Designing a minibinder for a bacterial helix-turn-helix transcriptional regulator

The binder covers a surface of this regulator made of helices, a short stretch of strand and loops near the N-terminus, where nonpolar side chains sit among charged ones.

Target sequence: MDDKKTYSRSQAIYVISVAAELAGVHPQTLRVYERKGLLQPQRTAGNTRRYSDRDIEVLRRIQELTQEGMNLAGVMRIMELELEIAALNERYEKATSQLEVSLARLEEFASERERMALVPFKDVRRVRRAMKSDALEEAGRRRTFPSPPVDLT

Starting binder: SRRLARRQWRAFLRRAAAALAGDDDDDDDDDDDDYDSEDVRRSYRAGFRFLARYLTDEEIAEFRRLV

In silico complex, binder last:
């Protein structure tokens, strides 16, 4: 048998009888789980149920928990907590990535300060003085000062 | 457990081999959903690929000899 196609974990390909066999349950158990909201299988244009690899993994997890003696209410609570843990982990990964970006920006600032340290002190002092002088002139001489000559090059 | 899963998987492999060989006596036993035989065969092929993550090379070779 040569099926060369690889399916994504969310692609719905399993008919109910095969999905039930893979999970080790009766097909009616899958219908119960769907009614309780534990599964949401897709439907084809012909209105037949199809299950994905992800659905099979959920089913096997449910069976593991029920075989340990947990009722379905407990299974639903555990799976809800697992989703919360996954969401919290995602938030943690985002925060860690944002921290890395911030640290890289601080390193860039440190490198830029090293490059500015190569500017001659006279030139830095002169530029700083000119900027300060411009601010004082603007504040004190709004109307009476002639315009400086235009420098066109 | 792993032991229980292997027993279920051997049963699955036998049914998959029968379905992929084109045996058509699987059609009448109570399906609420009306699946055609190609959908069933495609489903079994995918199911074998799913289970292959847990099978040894010898078990895979055994299945290929049945099909």
């Amino acid at each position: 048998m040569d099926d060369k196609k690889t399916y994504s974990r969310s692609q719905a390909i399993y008919v109910i009888s095969v999905a039930a066999e893979l999970a080790g349950v009766h097909p009616q158990t899958l219908r119960v789980y769907e009614r309780k909201g534990l599964l949401q299988p897709q439907r084809t244009a012909g209105n037949t149920r199809r299950y994905s690899d992800r659905d099979i993994e959920v089913l096997r997890r449910i069976q593991e928990l029920t075989q340990e003696g947990m009722n379905l209410a407990g299974v639903m609570r555990i799976m809800e907590l697992e989703l919360e843990i996954a969401a919290l982990n995602e938030r943690y990964e985002k925060a860690t990535s944002q921290l890395e970006v911030s640290l890289a920006r601080l390193e860039e600032f440190a490198s830029e300060r090293e490059r500015m340290a190569l500017v001659p002190f006279k030139d830095v002092r002169r530029v700083r003085r000119a900027m300060k002088s411009d601010a004082l002139e603007e504040a004190g001489r709004r109307r009476t000062f002639p315009s400086p000559p235009v420098d066109l090059t | 457990s792993r032991r229980l899963a292997r027993r279920q998987w051997r049963a699955f492999l036998r049914r998959a081999a029968a379905a992929l060989a084109g045996d058509d006596d699987d059609d009448d036993d109570d399906d609420d959903d009306d699946y055609d035989s190609e959908d069933v065969r495609r489903s079994y092929r995918a199911g074998f690929r799913f289970l292959a993550r847990y099978l040894t090379d010898e078990e895979i070779a055994e299945f290929r000899r049945l099909v």

All structures and effects here come from comparing computed models, and none is measured. Each round alters the parent sequence, meaning the best design so far. Residues belong to the binder unless marked as the target's.

1. What happens when Y44S and F50L shrink two aromatic residues in helix 2? The modelled interface deteriorates sharply, and the parent stays. Y44 lies against target V18 and hydrogen-bonds to target E21, while F50 meets target D53, I56, E57 and R60. The variant cannot be placed reliably, perhaps because smaller side chains leave these surfaces uncovered.

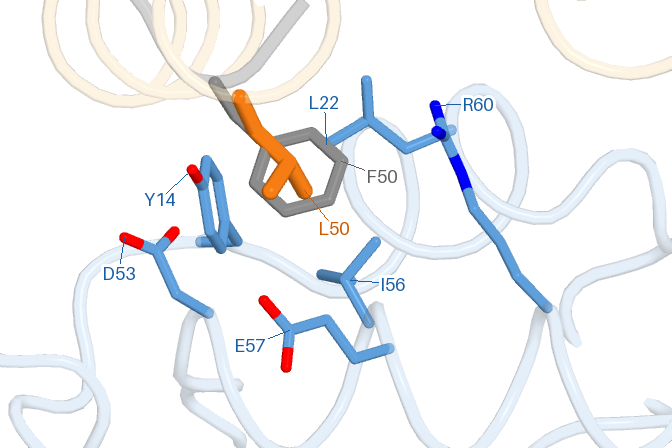
F50L near target L22, I56 and R60, with old side chains gray, new ones orange and target residues blue. In every panel, a dashed line is a polar contact in that particular model; some don't hold up in repeat predictions, and the text doesn't count them.

2. How do R42V and R49W, both in helix 2, affect the design? They are predicted to be neutral and are not kept. Position 42 only grazes the target with either residue. W49 preserves arginine's contact and backbone hydrogen bond with target D3, but drops the bond to target K5.

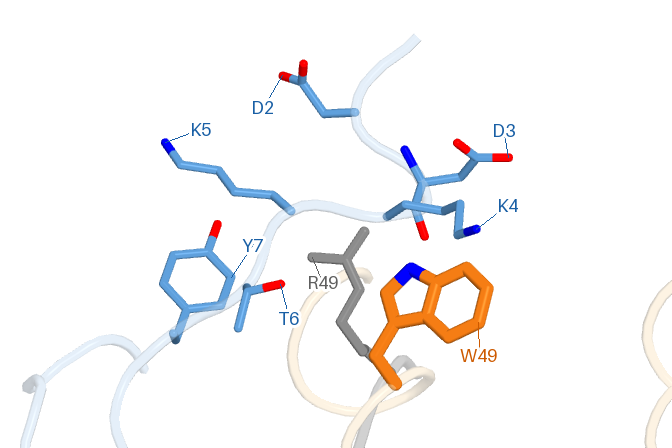
R49W beside target D3, K4, K5 and Y7.

3. What comes of lengthening two helix 2 side chains with D39E and V40L? The pair is expected to enhance affinity and enters the parent sequence. E39 retains the salt bridge to target R50, and L40 brushes target S17 as well as V15 and V18. Elsewhere, Q8 gains hydrogen bonds to target L22 and R60, while Y35 loses some contacts. Longer side chains may let the binder settle differently, though neither can be credited alone.

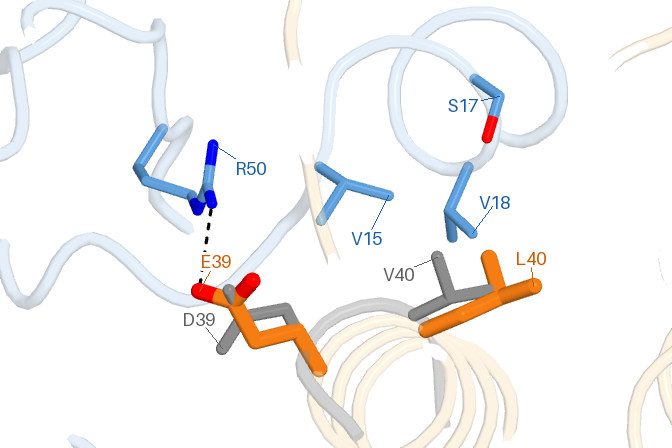
D39E and V40L with target V15, S17, V18 and R50.

4. What follows from Q8K in helix 1 and D28L in the loop? They are predicted to be deleterious, so the parent stands. The amide of Q8 hydrogen-bonds to target R60 and the backbone of target E21 and L22, whereas lysine merely skims target G24. Position 28 has no lasting contact either way, making the lost bonds the likelier cause.

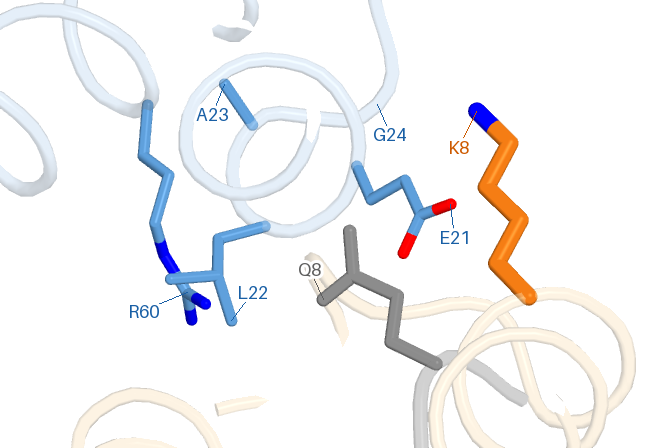
Q8K near target E21, L22, G24 and R60.

5. How does the binder respond to D31S in the loop and E39Y in helix 2? The modelled interface deteriorates, and both are discarded. Tyrosine rests against target R50 but cannot replace glutamate's salt bridge. S31 gives up faint contacts, and D32 and D33 lose their bridges to target R49. Removing acids probably suits this arginine-rich patch poorly.

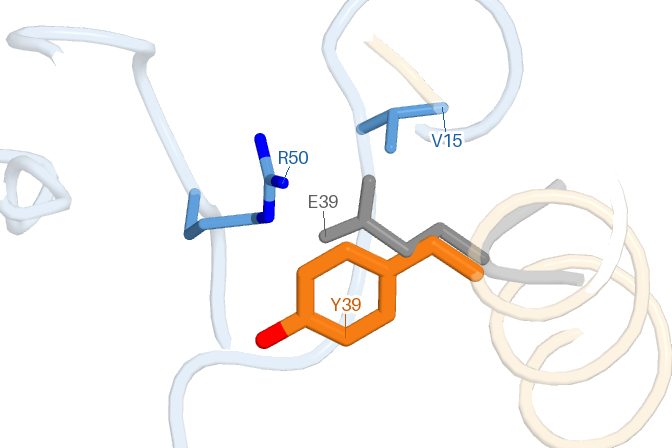
E39Y beside target V15 and R50.

6. What about D33Y in the loop with S43M in helix 2? These substitutions are expected to reduce affinity and are left behind. D33 touches target I16 and T48 and forms a salt bridge with target R49, while Y33 has no stable contact. Methionine stays near target Y14 and V15 but lacks serine's hydrogen bond to the target V15 backbone, suggesting that a small hydroxyl fits better.

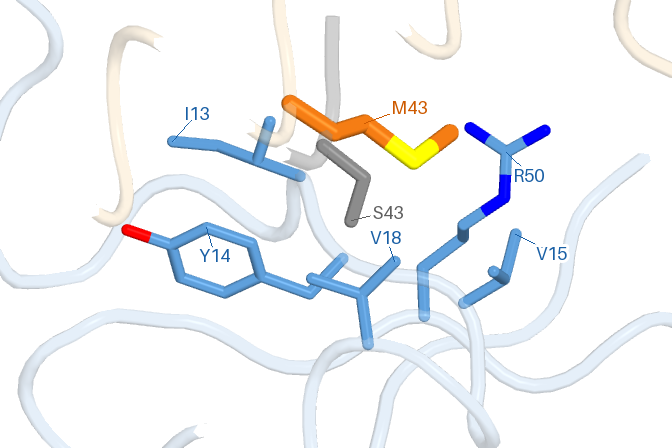
S43M among target I13, Y14, V15 and V18.

7. Where does combining D33I with the reversion L40V lead? The result is predicted to be deleterious, leaving the parent in place. I33 loses aspartate's hold on target R49, and V40 withdraws from the light contacts of leucine with target V15, S17 and V18. Either loss could contribute.

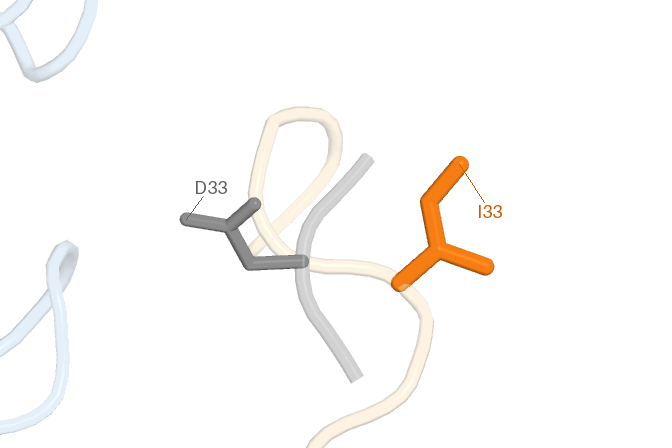
D33I, with the old binder laid onto the new pose and no target residue close enough to draw.

8. What do R15T in helix 1 and F50D in helix 2 do? They are expected to reduce affinity greatly and are rejected. R15 pairs with target E21, and F50 covers target I56. The variant has no dependable pose, but an acid at 50 would plausibly be repelled by target D53 and E57.

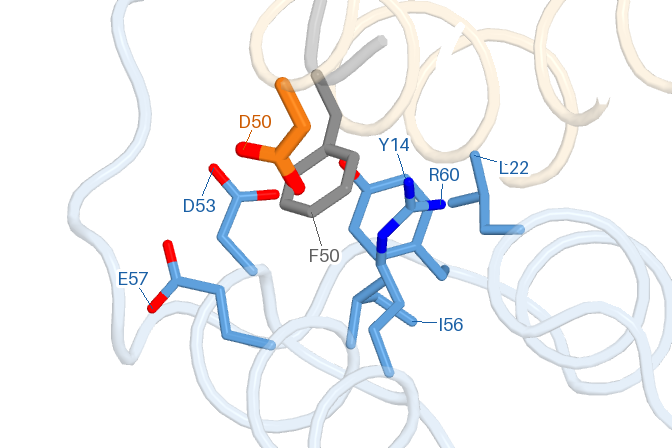
F50D laid onto the earlier pose, near target D53, I56, E57 and R60.

9. How do Y44E and G47A fare in helix 2? The modelled interface deteriorates severely, and the parent is retained. No reliable placement emerges. Glutamate would remove the ring from target V18 and set a negative charge near target E21. Alanine might also crowd the spot where G47 approaches target Y14 and L22.

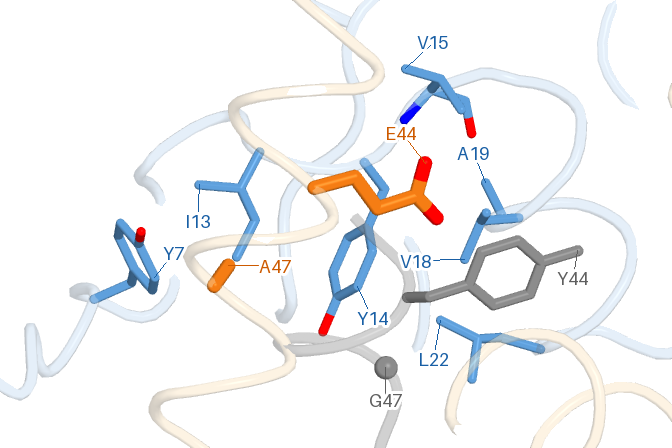
G47A and Y44E laid onto the earlier pose, near target Y14, V18 and L22.

10. What is the effect of Q8R and F12Y in helix 1? The pair is predicted to be deleterious and is dropped. Y12 meets target V18, E21 and L22 just as phenylalanine does. R8, like lysine earlier, trades glutamine's hydrogen bonds for contact with target G24. A positive charge may be unwelcome near target R60.

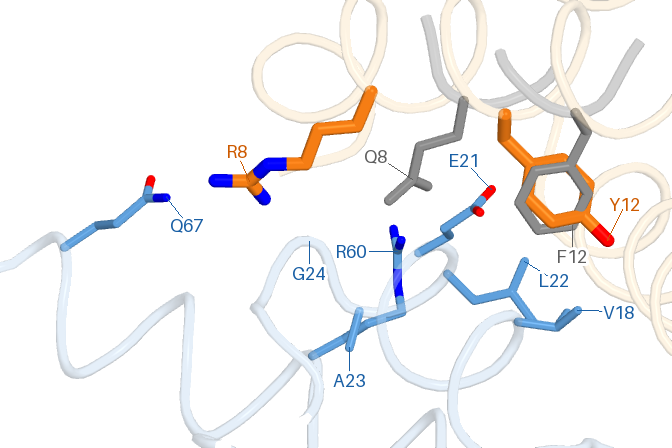
Q8R and F12Y with target V18, E21, L22, G24 and R60.

11. What does the loop substitution D33Q do alone? It is predicted to be neutral, and D33 stays. Glutamine keeps none of the contacts with target I16, T48 and R49, so these appear dispensable. The setbacks in rounds 6 and 7 may therefore reflect the accompanying substitutions, or a poor fit for more hydrophobic residues at 33.

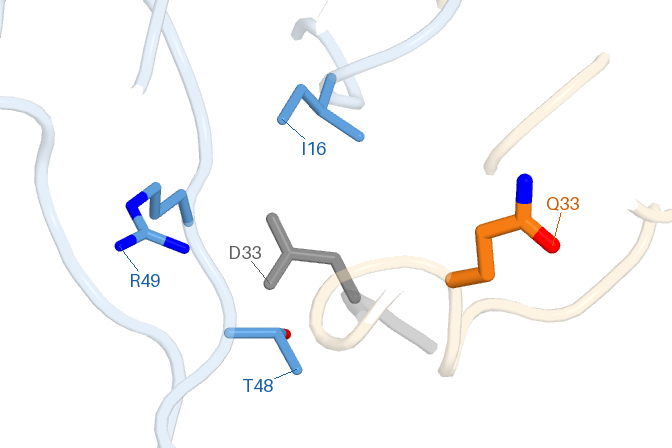
D33Q near target I16, T48 and R49.

12. What happens with L51F in helix 2? The modelled interface improves, and F51 joins the parent sequence. Both residues contact target L22, but the broader ring probably covers that nonpolar side chain more fully. R49 also gains a hydrogen bond to target Y14 and a salt bridge to target D53, while Q8 loses its bond to target L22.

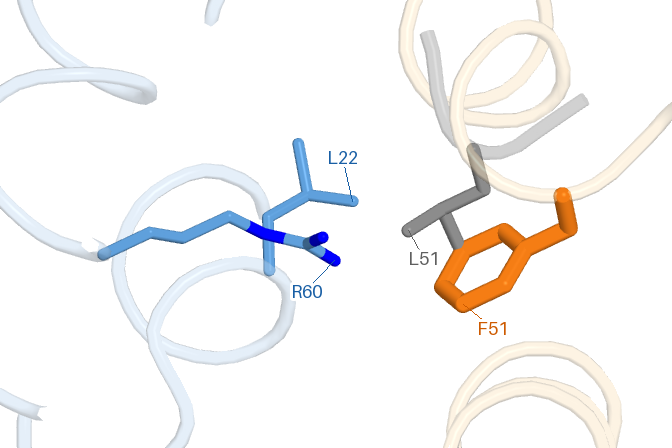
L51F beside target L22 and R60.

13. How do D28E in the loop and L40R in helix 2 play out? A large reduction in affinity is expected, and neither is adopted. Position 28 remains out of contact. R40 lightly reaches target E21 but brings a charge beside nonpolar target V15 and V18, a possible mismatch. R49 also loses its links to target Y14 and D53.

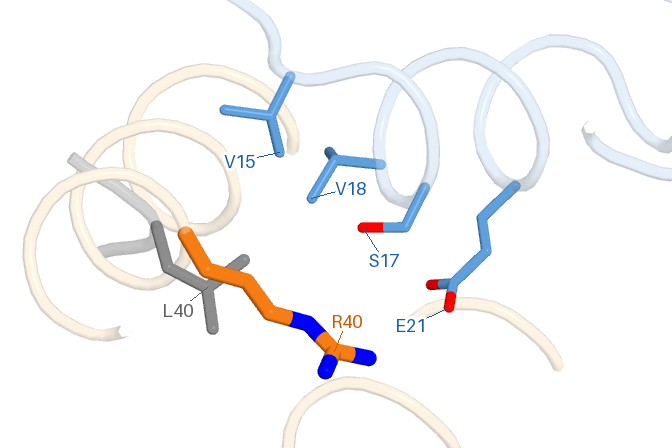
L40R near target V15, S17, V18 and E21.

14. What results from D29G in the loop and A52R in helix 2? They are predicted to be beneficial, and both carry forward. R52 hydrogen-bonds to the backbone of target D3, which alanine does not reach. G29 gives up a glancing contact with target R31, and D33 now forms a salt bridge there, perhaps because glycine loosens the loop.

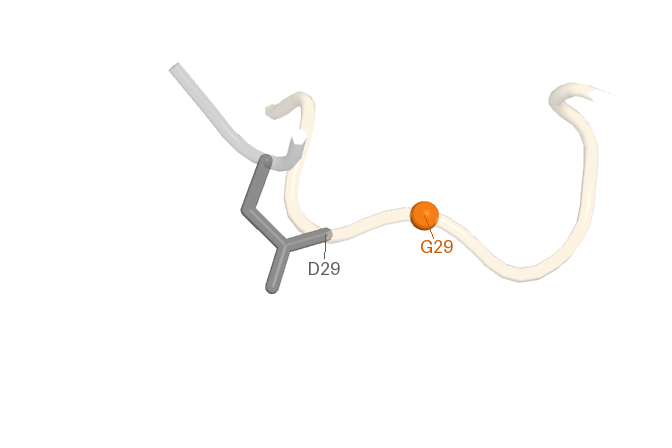
D29G, with the old binder laid onto the new pose and no target residue near enough to show.

15. What if L4R in helix 1 accompanies the reversion R52A? Predicted affinity is essentially unchanged, so the parent remains. Position 4 has no persistent contact with either residue, and A52 loses the bond to target D3. That bond thus seems to matter little, hinting that D29G contributes more in round 14.

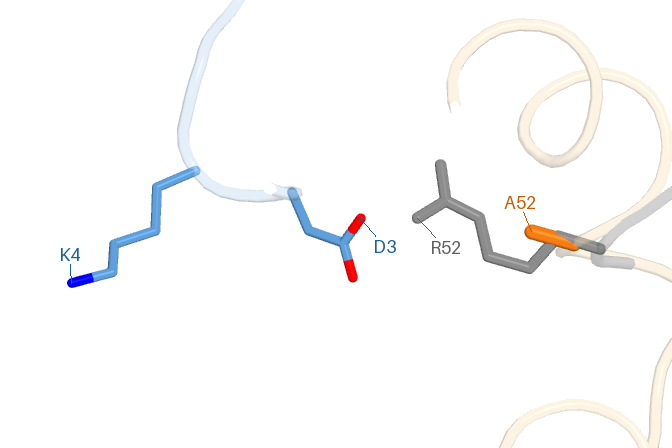
R52A near target D3 and K4.

16. How does the design take Y35Q in the loop and F50M in helix 2? The modelled interface deteriorates, and both are set aside. Q35 still touches target V15 but loses tyrosine's hydrogen bond to target S17. M50 keeps target L22 and I56 but not R60, whose positive charge may prefer an aromatic face.

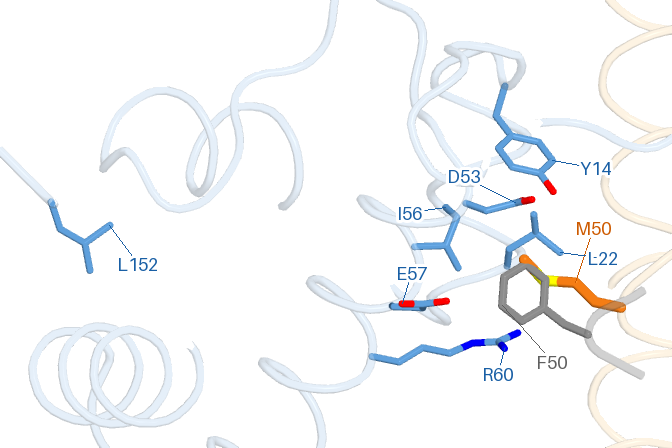
F50M among target L22, D53, I56 and R60.

17. What do D34P in the loop and R49W in helix 2 bring? They are expected to enhance affinity and become part of the parent sequence. Proline preserves the backbone hydrogen bond to target R50, adds contact with target T48 and may stiffen the loop. W49 exchanges polar links to target Y14 and D53 for broad contact with target D3, K4, K5 and Y7. R49W also appears in the neutral round 2, so the gain may depend on proline or the changed background.

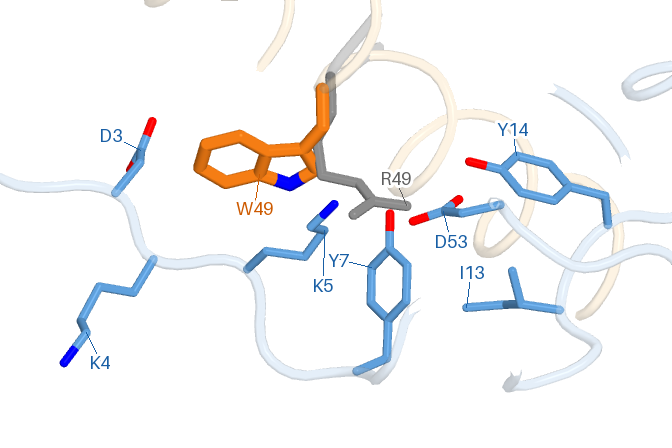
R49W with target D3, K4, K5, Y7, Y14 and D53.

18. What changes with R15H in helix 1 and R42E in helix 2? The pair is predicted to be neutral and is not retained. H15 keeps contact with target E21 and adds target S17, while E42 leaves target I13 and Y44 loses its hold on target E21. These shifts either offset one another or matter little.

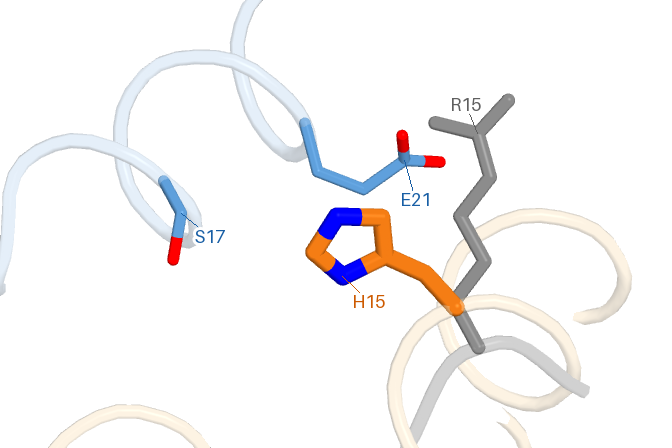
R15H beside target S17 and E21.

The best design overall comes from round 17 and carries D29G, D34P, D39E, V40L, R49W, F51 in place of leucine, and A52R. Its confidently modelled interface is far better than that of the starting binder.

Final binder: SRRLARRQWRAFLRRAAAALAGDDDDDDGDDDDPYDSEELRRSYRAGFWFFRRYLTDEEIAEFRRLV

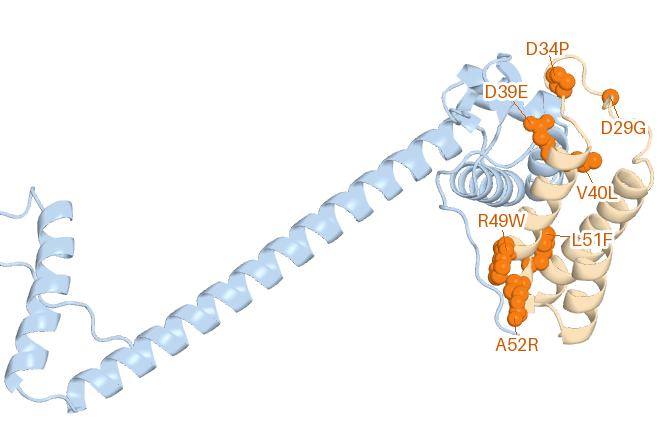
The final complex, with the target pale blue, the binder pale orange and side chains that differ from the start as orange spheres.

The predictions favor an aromatic face on helix 2: Y44 over target V18, F50 against target I56 and R60, and F51 on target L22, with W49 along the target's N-terminal loop. They also favor a small hydroxyl at 43 for the backbone around target V15, leucine at 40 and glutamate at 39 facing target R50. In the loop, the preferred combination has G29, P34 and Y35, while position 33 accepts aspartate or glutamine.

The models argue against giving up the rings at 44 or 50, placing positive charges at 8 or 40, removing the acid at 39, or putting tyrosine or isoleucine at 33. Since these are all tried in pairs, each warning is an inference, and only L51F shows a predicted benefit on its own.